# An antibody Fv against Helicobacter CutA

Target, the divalent-cation tolerance protein CutA: MLLQTTTTSENAKILISRAMESGFVSCVQRMAIESYYFWEEKLNYEEEILLSFKVNRKNFKNLKALIAKNHIYEIPEIIGISLRDVSKSYKKWHKKVIKAQKKGL

Starting Fv: VH: EVQLQQSGAELVRPGSSVKISCKGSGYSITNHYINWVKQRPGQGLEWIGQIYMSDGDTNYNGKFKGKATLTADKSSSTAYMQLSSLTSEDSAVYFCASSHPRAARILTFWGQGTSVTVSS VL: DIVLTQSPASLTVSLGQRATISCRASESVSENGKDYLHWYQQKPGQPPKLLIYRASVPNSGIPARFSGSGSRTDFTLTINPVEADDVATYYCQQGFKKIFTFGGGTKLEIK

Folding the sequences together gives this model.
Amino acid sequence: MLLQTTTTSENAKILISRAMESGFVSCVQRMAIESYYFWEEKLNYEEEILLSFKVNRKNFKNLKALIAKNHIYEIPEIIGISLRDVSKSYKKWHKKVIKAQKKGL
Amino acid sequence: EVQLQQSGAELVRPGSSVKISCKGSGYSITNHYINWVKQRPGQGLEWIGQIYMSDGDTNYNGKFKGKATLTADKSSSTAYMQLSSLTSEDSAVYFCASSHPRAARILTFWGQGTSVTVSS
Amino acid sequence: DIVLTQSPASLTVSLGQRATISCRASESVSENGKDYLHWYQQKPGQPPKLLIYRASVPNSGIPARFSGSGSRTDFTLTINPVEADDVATYYCQQGFKKIFTFGGGTKLEIK
């Protein structure tokens, strides 16, 4: 499944580093986005970074806690997206990477 | 990535006013607060207040109400602080610092400081 | 206003030793598991620089020898090992209340 969050450019460096060190994630994709949102009754426009992490469902809760701890925002967007279909070779690679990272747990 | 550039040093007389500036570059600061911080020679840091660059909304430390006036020009990405009725107590370095409204009031990026000297 | 009391006011250590700086708040600066306490480094003639936010999270580019701990009213900045580049004054700051406050600072020197 995917864990998605949005953050500042500087905080994205921290989130990527900590997530990739955790053993929960095979891959993270970084995307520049434009965000429009309300915060404390003000309409905001912001250039942000969207991060998309590849994670097993069983590890989502642990990755979510790690992202929330290191996130600079008070109320960070942290959402899960279930995947219906994944290409066979990519799924095999992902499981292999996670297994190698989690060896000894 | 955010850079804050402050105006140059000021030498001013007691009882006058001074206006110093803080210009953002490297990305838009329209969704940020600009905070102002006072540091007298050899002393600690004291928060003056903040202004939201998008709409000019302000919050002041009560100690500085009537002393400091914060304004913003979002088209130029520039915040201003005017200090009025200057005394020797106002001689200090003044910093601007940006904070993201969703980031727990952290002073993330700082300007280089502006020295204000009030001399009789 | 929340008063932040730093101790010690100054600290002299040898290169390679551990430095420990305390910040105590007059009331809790933590809520819902979130700590609104931040640490800054100010080198002579420079503006402050963000080191640690929310008590324990190092900012981008901050060396691993800097760490923060604590919650509610008692917080600690630890530098281990101390290097020559760490000569500076260190400040804590609370963002829990609408009016921000700073600690009085701790000056770190190398002997």
């Amino acid at each position: 499944m995917l864990l998605q969050t949005t953050t500042t450019s500087e905080n994205a460096k921290i989130l990527i580093s900590r997530a990739m060190e955790s053993g929960f994630v095979s891959c993270v994709q970084r995307m520049a986005i434009e965000s429009y949102y309300f915060w404390e009754e003000k309409l905001n426009y912001e250039e942000e970074i969207l991060l998309s992490f590849k994670v097993n469902r069983k590890n989502f809760k642990n990755l979510k806690a790690l992202i929330a701890k290191n996130h600079i925002y008070e109320i960070p967007e942290i959402i899960g997206i279930s995947l219906r279909d994944v290409s066979k070779s990519y799924k095999k690679w992902h499981k292999k990477v996670i297994k190698a990272q989690k060896k000894g747990l | 990535e955010v850079q804050l550039q402050q105006s140059g040093a000021e030498l001013v007389r007691p009882g006058s006013s001074v206006k110093i500036s803080c210009k953002g570059s490297g990305y838009s600061i329209t969704n940020h607060y600009i905070n102002w911080v006072k540091q007298r020679p050899g002393q600690g840091l004291e928060w003056i207040g903040q202004i939201y660059m998008s709409d000019g909304d302000t919050n002041y430390n009560g100690k500085f109400k009537g002393k400091a006036t914060l304004t913003a020009d979002k088209s130029s990405s520039t915040a201003y602080m005017q200090l009025s009725s200057l005394t020797s107590e106002d001689s200090a370095v003044y910093f601007c610092a940006s904070s993201h409204p969703r980031a727990a009031r952290i002073l993330t990026f700082w300007g280089q400081g502006t020295s204000v000297t009030v001399s009789s | 206003d929340i008063v932040l009391t730093q101790s010690p006011a100054s600290l002299t250590v040898s290169l390679g030793q551990r430095a420990t700086i305390s910040c105590r708040a007059s009331e809790s600066v933590s809520e819902n598991g979130k700590d609104y306490l931040h640490w800054y480094q100010q080198k002579p003639g420079q503006p402050p620089k963000l080191l640690i936010y929310r008590a324990s999270v190092p900012n981008s580019g901050i060396p691993a020898r800097f760490s923060g701990s604590g919650s509610r009213t008692d917080f600690t900045l630890t530098i281990n090992p101390v290097e020559a580049d760490d000569v500076a004054t260190y400040y804590c700051q609370q963002g829990f209340k609408k009016i921000f406050t700073f600690g009085g600072g701790t000056k770190l020197e190398i002997k």

The site combines a helical patch around Glu10 and Ile14, strands bearing Tyr37, Trp39, Lys42, Glu46 and Glu48, and a loop presenting Ile72, Tyr73 and Glu74. Binder residues are marked heavy or light, and unmarked residues are the target's. Numbering is sequential along each chain. All structures and outcomes here are a model's predictions, plausible but untested by experiment. Each round mutates the incumbent, the best design so far.

1. Q: Is heavy Tyr33Val with heavy Asp57Trp worth synthesizing for tighter binding? A: Probably not; predicted binding is about the same. Heavy Tyr33 only grazes Glu40 and Lys42, while heavy Asp57 forms a salt bridge with Lys42. Neither replacement keeps a lasting contact, so these interactions seem dispensable. The starting design remains the incumbent.

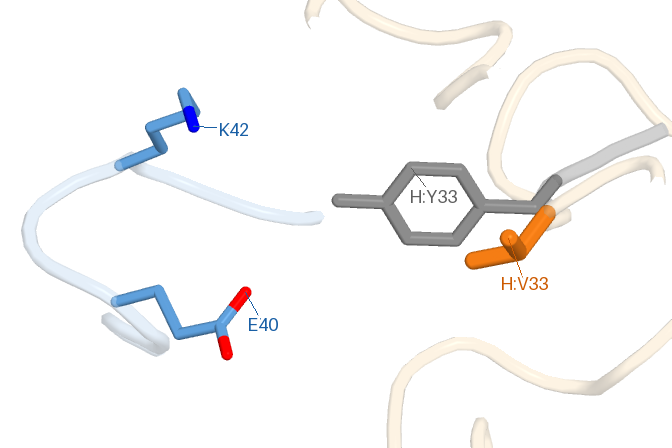
Heavy Tyr33Val beside Glu40 and Lys42, with the old side chain gray, the new one orange and target residues blue. Only one of the repeated predictions is pictured each time, with dashes for its possible hydrogen bonds; the description keeps to bonds found in a majority of the models.

2. Q: With heavy Tyr52Asp and light Tyr53Phe, which way does binding move, if at all? A: Upward: predicted binding improves. In CDR-H2, heavy Asp52 trades packing against Lys42 and a hydrogen bond to Asn44 for a Lys42 salt bridge. Light Phe53, in the framework, still rests on Ile72 but gives up Ile14 packing and hydrogen bonds to Asn11 and the Asn70 backbone. Either mutation could be responsible, and both enter the incumbent.

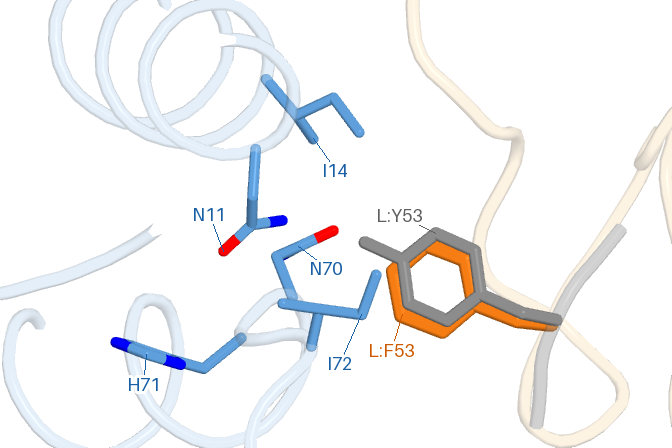
Light Tyr53Phe with Asn11, Ile14, Asn70 and Ile72.

3. Q: What is the impact of heavy His100Tyr and heavy Arg102Lys on binding strength? A: Modelled strength is essentially unaffected, so the incumbent stays. In CDR-H3, heavy Tyr100 keeps Thr8 but loses Glu46 and Tyr73. Heavy Lys102 preserves arginine's packing against Tyr37, Trp39 and Tyr73 and its Glu48 salt bridge, suggesting that another long, positive side chain can serve.

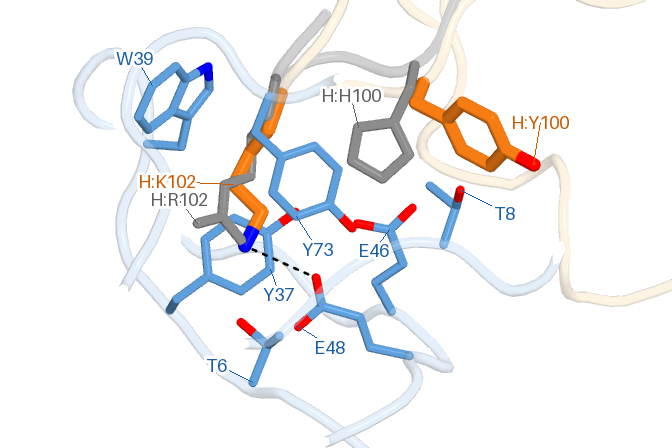
Heavy Arg102Lys and heavy His100Tyr with Thr8, Tyr37, Trp39, Glu46, Glu48 and Tyr73.

4. Q: Is heavy Arg102Lys with light Phe53Tyr a gain, a loss or neutral? A: A predicted loss, and neither is kept. Heavy Lys102 again preserves the contacts, while light Tyr53 regains its bonds to Asn11 and Asn70. Rounds 2 and 3 point tentatively to the tyrosine, whose hydrogen bonds may not repay removing its hydroxyl from water.

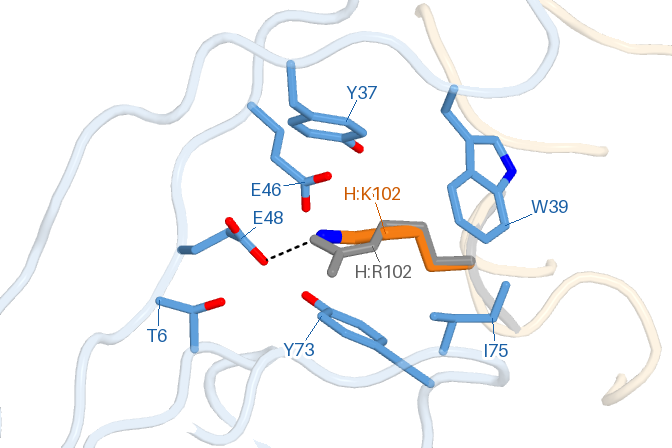
Heavy Arg102Lys among Tyr37, Trp39, Glu46, Glu48 and Tyr73.

5. Q: Do heavy Ile106Met and light Ser60Lys reduce affinity? A: Yes, predicted affinity falls, and the incumbent stands. Heavy Met106 lies more fully against Ile72. Light Lys60 swaps a hydrogen bond to Glu10 for a salt bridge but also approaches Lys13. Repulsion there may outweigh the added contacts, though the methionine could share the blame.

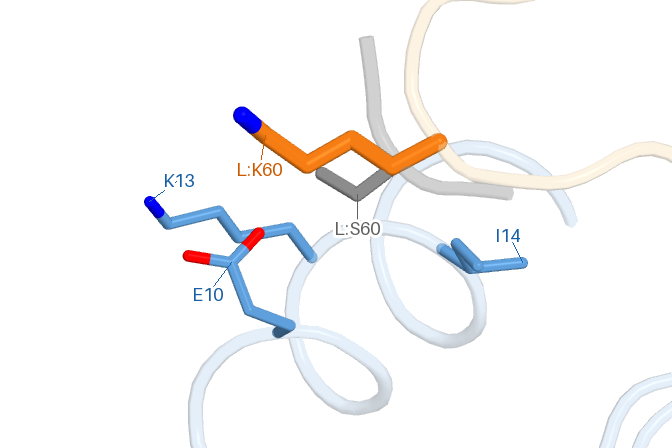
Light Ser60Lys beside Glu10, Lys13 and Ile14.

6. Q: How do heavy His100Asn and heavy Phe109Leu look for binding? A: Unremarkable, with little predicted change, so neither is kept. Heavy Asn100 retains the Glu46 hydrogen bond without histidine's packing, and heavy Leu109 loses touch with Glu10. Neither ring appears essential.

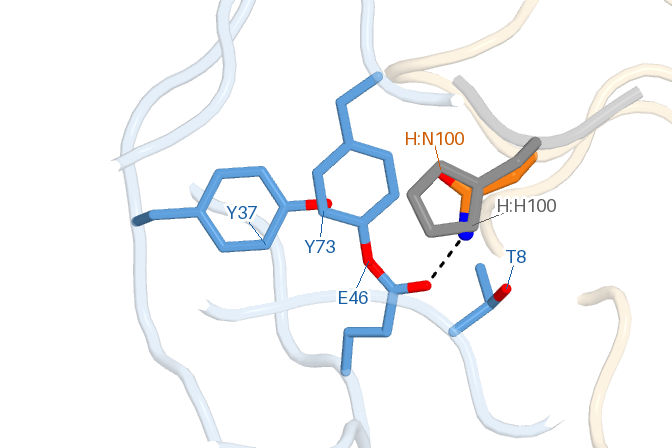
Heavy His100Asn with Thr8, Tyr37, Glu46 and Tyr73.

7. Q: Is heavy Pro101Lys with light Ser30Arg worth synthesizing for tighter binding? A: Likely yes; predicted binding improves, and both join the incumbent. Heavy Lys101 keeps proline's backbone hydrogen bond to Trp39, and light position 30, in CDR-L1, has no lasting contact before or after. Elsewhere, heavy Asn31, heavy Asp57 and heavy Ala104 engage Glu46, Lys42 and Glu74 respectively, while light Phe53 loosens from Ile72 and light Ser60 leaves Glu10. Removing proline may let CDR-H3 settle, or positive charge may suit this glutamate-rich site.

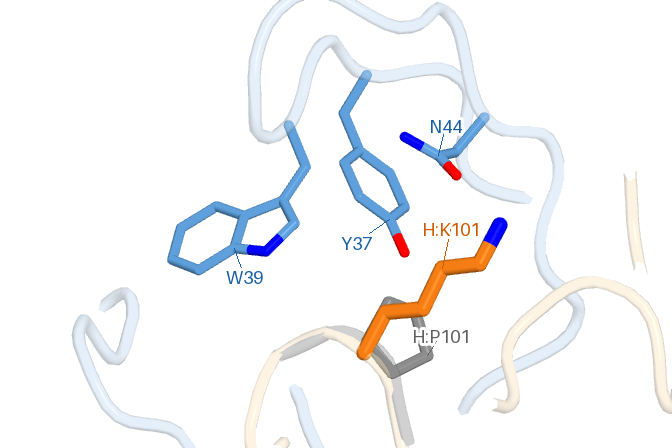
Heavy Pro101Lys beside Tyr37, Trp39 and Asn44.

8. Q: With heavy Tyr27Thr and light Pro58Gln, which way does binding move, if at all? A: Neither way, by prediction, so the incumbent stays. Heavy position 27, in CDR-H1, holds no contact in either form. Light Gln58 loses proline's packing against Arg18 but keeps the backbone hydrogen bond, which needs no particular side chain.

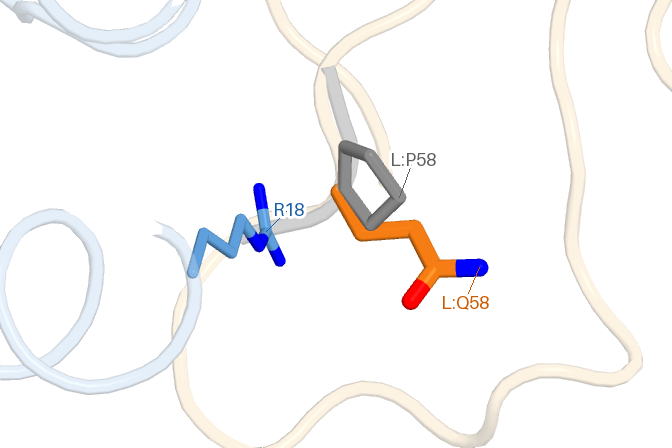
Light Pro58Gln beside Arg18.

9. Q: What is the impact of heavy Tyr27Thr and heavy Thr108Leu on binding strength? A: Computed strength is much the same, and neither is kept. Heavy Thr27 again finds no partner, and heavy Leu108 merely brushes Ile72, as threonine does. Its extra hydrophobic surface apparently goes unused.

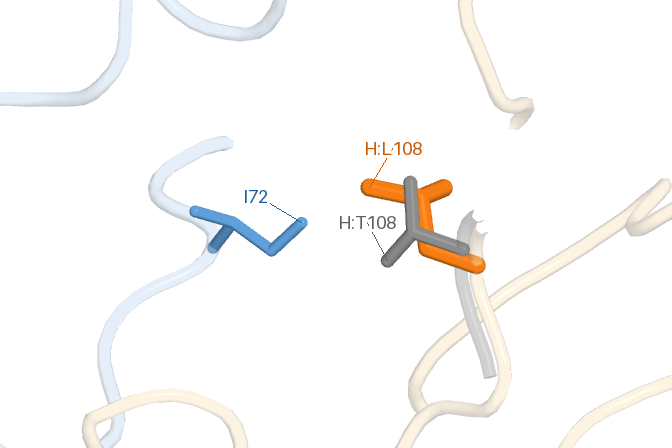
Heavy Thr108Leu beside Ile72.

10. Q: Is heavy Arg102Met with heavy Arg105Lys a gain, a loss or neutral? A: A predicted loss, leaving the incumbent in place. Heavy Met102 retains the aromatic packing but forfeits salt bridges to Glu46 and Glu48 and hydrogen bonds to Tyr37 and Tyr73. Heavy Lys105 keeps the Glu74 salt bridge without the packing. The missing charge at heavy 102 is the likelier cause.

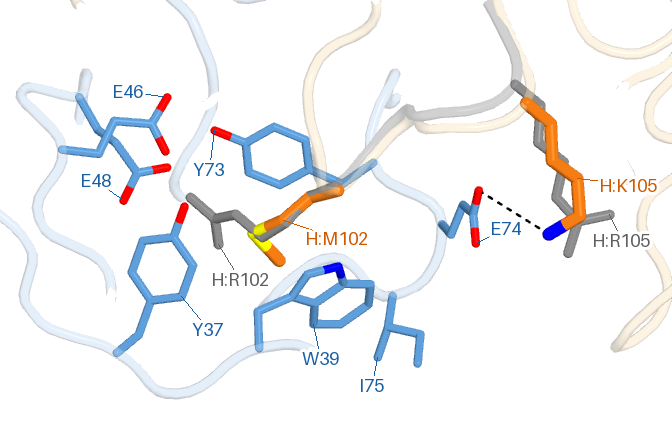
Heavy Arg102Met and heavy Arg105Lys with Tyr37, Trp39, Glu46, Glu48, Tyr73 and Glu74.

11. Q: Do heavy Asp55Tyr and light Ser60Met reduce affinity? A: No, predicted affinity stays about level, and neither is kept. Heavy Tyr55 replaces a Lys42 salt bridge with packing and a hydrogen bond to the Leu43 backbone, perhaps an even trade. Light Met60 keeps Ile14 and reaches Lys13 without the like charge of round 5.

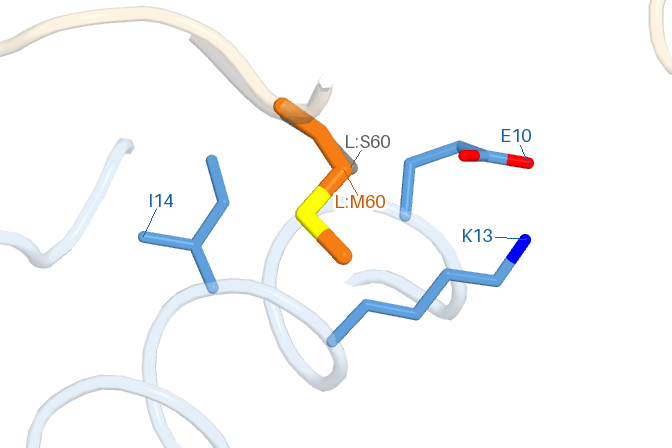
Light Ser60Met beside Glu10, Lys13 and Ile14.

12. Q: How do heavy Asp55Phe and heavy Ile106Ser look for binding? A: Poor; modelled binding deteriorates, and both are dropped. Heavy Phe55 leans on Lys42 in place of a salt bridge, and heavy Asp52 loses its bridge too. Small, polar heavy Ser106 abandons Ile72. Lost charge pairing, lost hydrophobic contact or both could explain the decline.

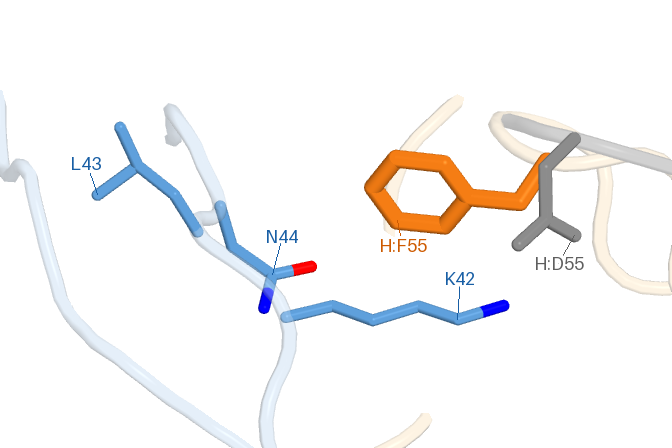
Heavy Asp55Phe beside Lys42, Leu43 and Asn44.

13. Q: Is heavy Ala103Arg with light Ser56Gly worth synthesizing for tighter binding? A: No, it is predicted to bind far worse than the incumbent. Heavy Ala103 sits against Ile72, whereas arginine also reaches Thr8 and Tyr73. Meanwhile heavy His100 loses Thr8 and heavy Ala104 loses Glu74, which suggests crowding. Light Gly56 gives up only a glancing contact with Lys69, though it may also loosen CDR-L2.

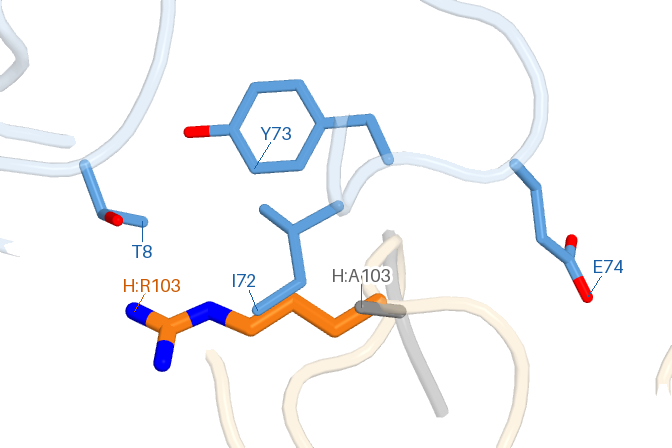
Heavy Ala103Arg among Thr8, Ile72, Tyr73 and Glu74.

14. Q: With heavy His100Lys and heavy Arg105His, which way does binding move, if at all? A: Downward: predicted binding weakens, and the incumbent holds. Heavy Lys100 gains a Glu46 salt bridge but no longer packs against Glu46 or Tyr73. Heavy His105, probably uncharged, touches Glu74 without arginine's salt bridge. The new charge pair seemingly cannot cover these losses.

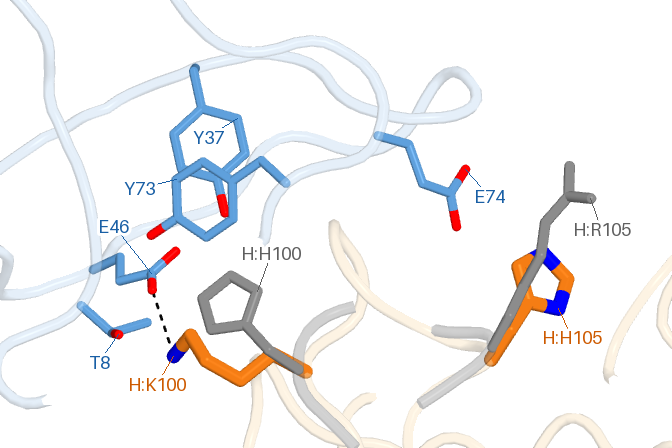
Heavy His100Lys and heavy Arg105His with Thr8, Glu46, Tyr73 and Glu74.

15. Q: What is the impact of heavy Ala103Leu and light Lys34Arg on binding strength? A: Predicted strength drops sharply, and neither is kept. Heavy Leu103 spreads beyond Ile72 onto Thr8 and Tyr73, both of which heavy His100 loses. Light Arg34 shifts a hydrogen bond from the backbone of Glu74 to that of Tyr73 and meets Pro76. The parallel with round 13 implicates bulk at heavy 103, although neither round isolates it.

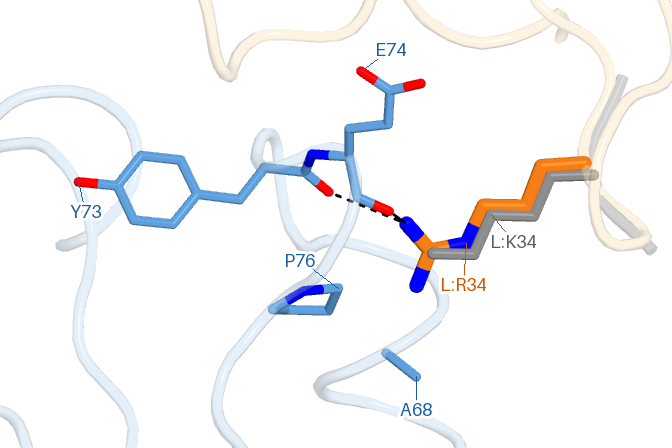
Light Lys34Arg with Ala68, Tyr73, Glu74 and Pro76.

16. Q: Is heavy Tyr33Leu with heavy Asp57Pro a gain, a loss or neutral? A: Neutral in the model, so the incumbent stays. Heavy Leu33 loses a hydrogen bond to Glu40, and heavy Pro57 loses a Lys42 salt bridge. New contacts from heavy Lys101 to Trp39 and Asn44 may compensate, but round 1 also suggests that these positions are tolerant.

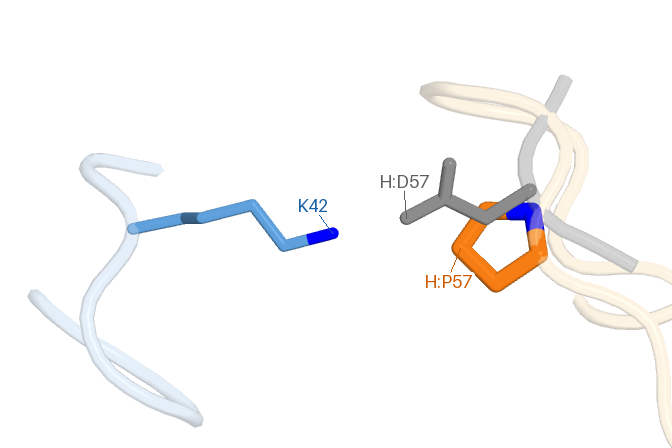
Heavy Asp57Pro beside Lys42.

17. Q: Do heavy Asp52Asn and heavy Phe109Ile reduce affinity? A: No, computed affinity is about the same, and neither is kept. Heavy Ile109 leaves Glu10, and Lys42 loses its salt bridges to heavy positions 52 and 57. Heavy Asp55 still pairs with it, and one acidic partner may be enough.

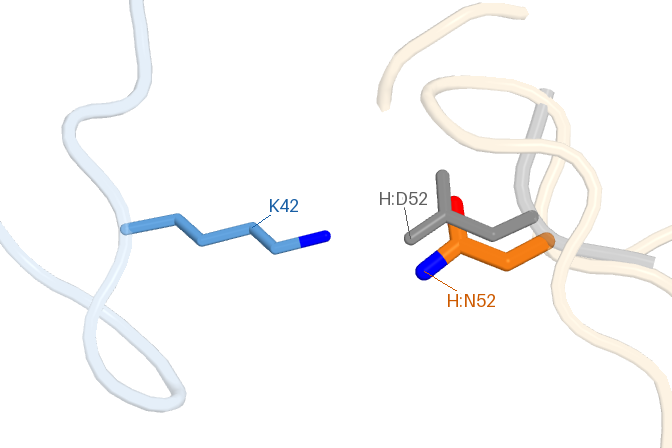
Heavy Asp52Asn beside Lys42.

18. Q: How do heavy Arg102Asn and light Phe53Glu look for binding? A: Very poor; predicted binding is far weaker, and both are dropped. Short, neutral heavy Asn102 loses the Glu46 and Glu48 salt bridges and the packing against Tyr37. Light Glu53 puts a charge beside hydrophobic Ile72, where phenylalanine skims several residues. Both mutations plausibly contribute.

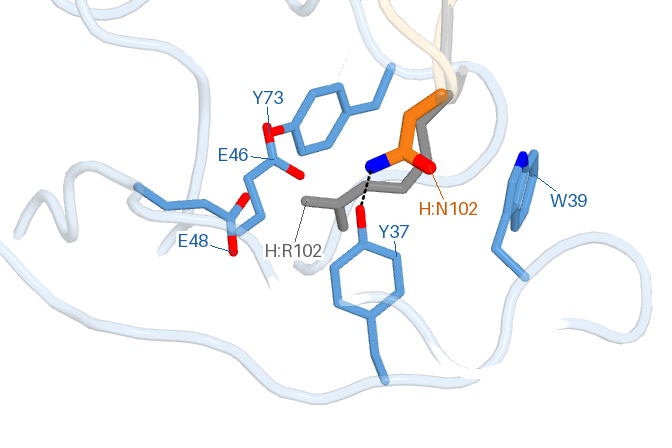
Heavy Arg102Asn among Tyr37, Trp39, Glu46, Glu48 and Tyr73.

The best design is the incumbent from round 7, carrying heavy Tyr52Asp, heavy Pro101Lys, light Ser30Arg and light Tyr53Phe. It is predicted to bind far better than the start, with moderate confidence in the modelled interface.

Final Fv: VH: EVQLQQSGAELVRPGSSVKISCKGSGYSITNHYINWVKQRPGQGLEWIGQIDMSDGDTNYNGKFKGKATLTADKSSSTAYMQLSSLTSEDSAVYFCASSHKRAARILTFWGQGTSVTVSS VL: DIVLTQSPASLTVSLGQRATISCRASESVRENGKDYLHWYQQKPGQPPKLLIFRASVPNSGIPARFSGSGSRTDFTLTINPVEADDVATYYCQQGFKKIFTFGGGTKLEIK

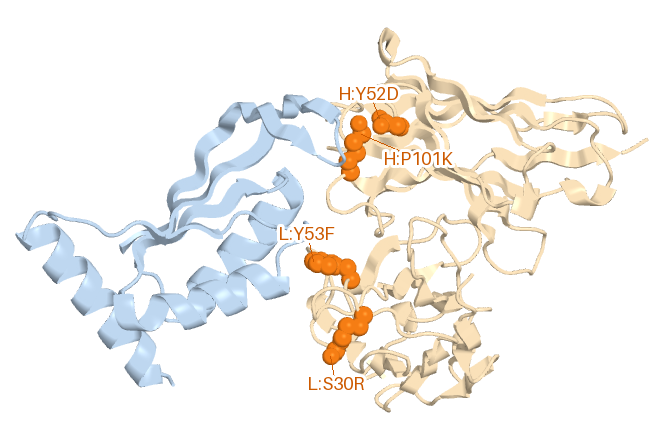
The final complex, with the target pale blue, the binder pale orange and side chains that differ from the start as orange spheres.

The predictions favor an interface carried by CDR-H3, although paired mutations make each assignment an inference. Heavy 102 suits a long, positive side chain that lies against Tyr37, Trp39 and Tyr73 while reaching the nearby glutamates. Around it, they favor a small residue at heavy 103, a positive one at heavy 105 for Glu74, and a hydrophobic one at heavy 106 for Ile72. Phenylalanine is preferred at light 53, and heavy Lys101 and light Arg30 help as a pair. CDR-H2 offers Lys42 several aspartates, none individually indispensable.

The predictions argue against bulk at heavy 103, a neutral residue at heavy 102, an acid at light 53 and positive charge at light 60 beside Lys13.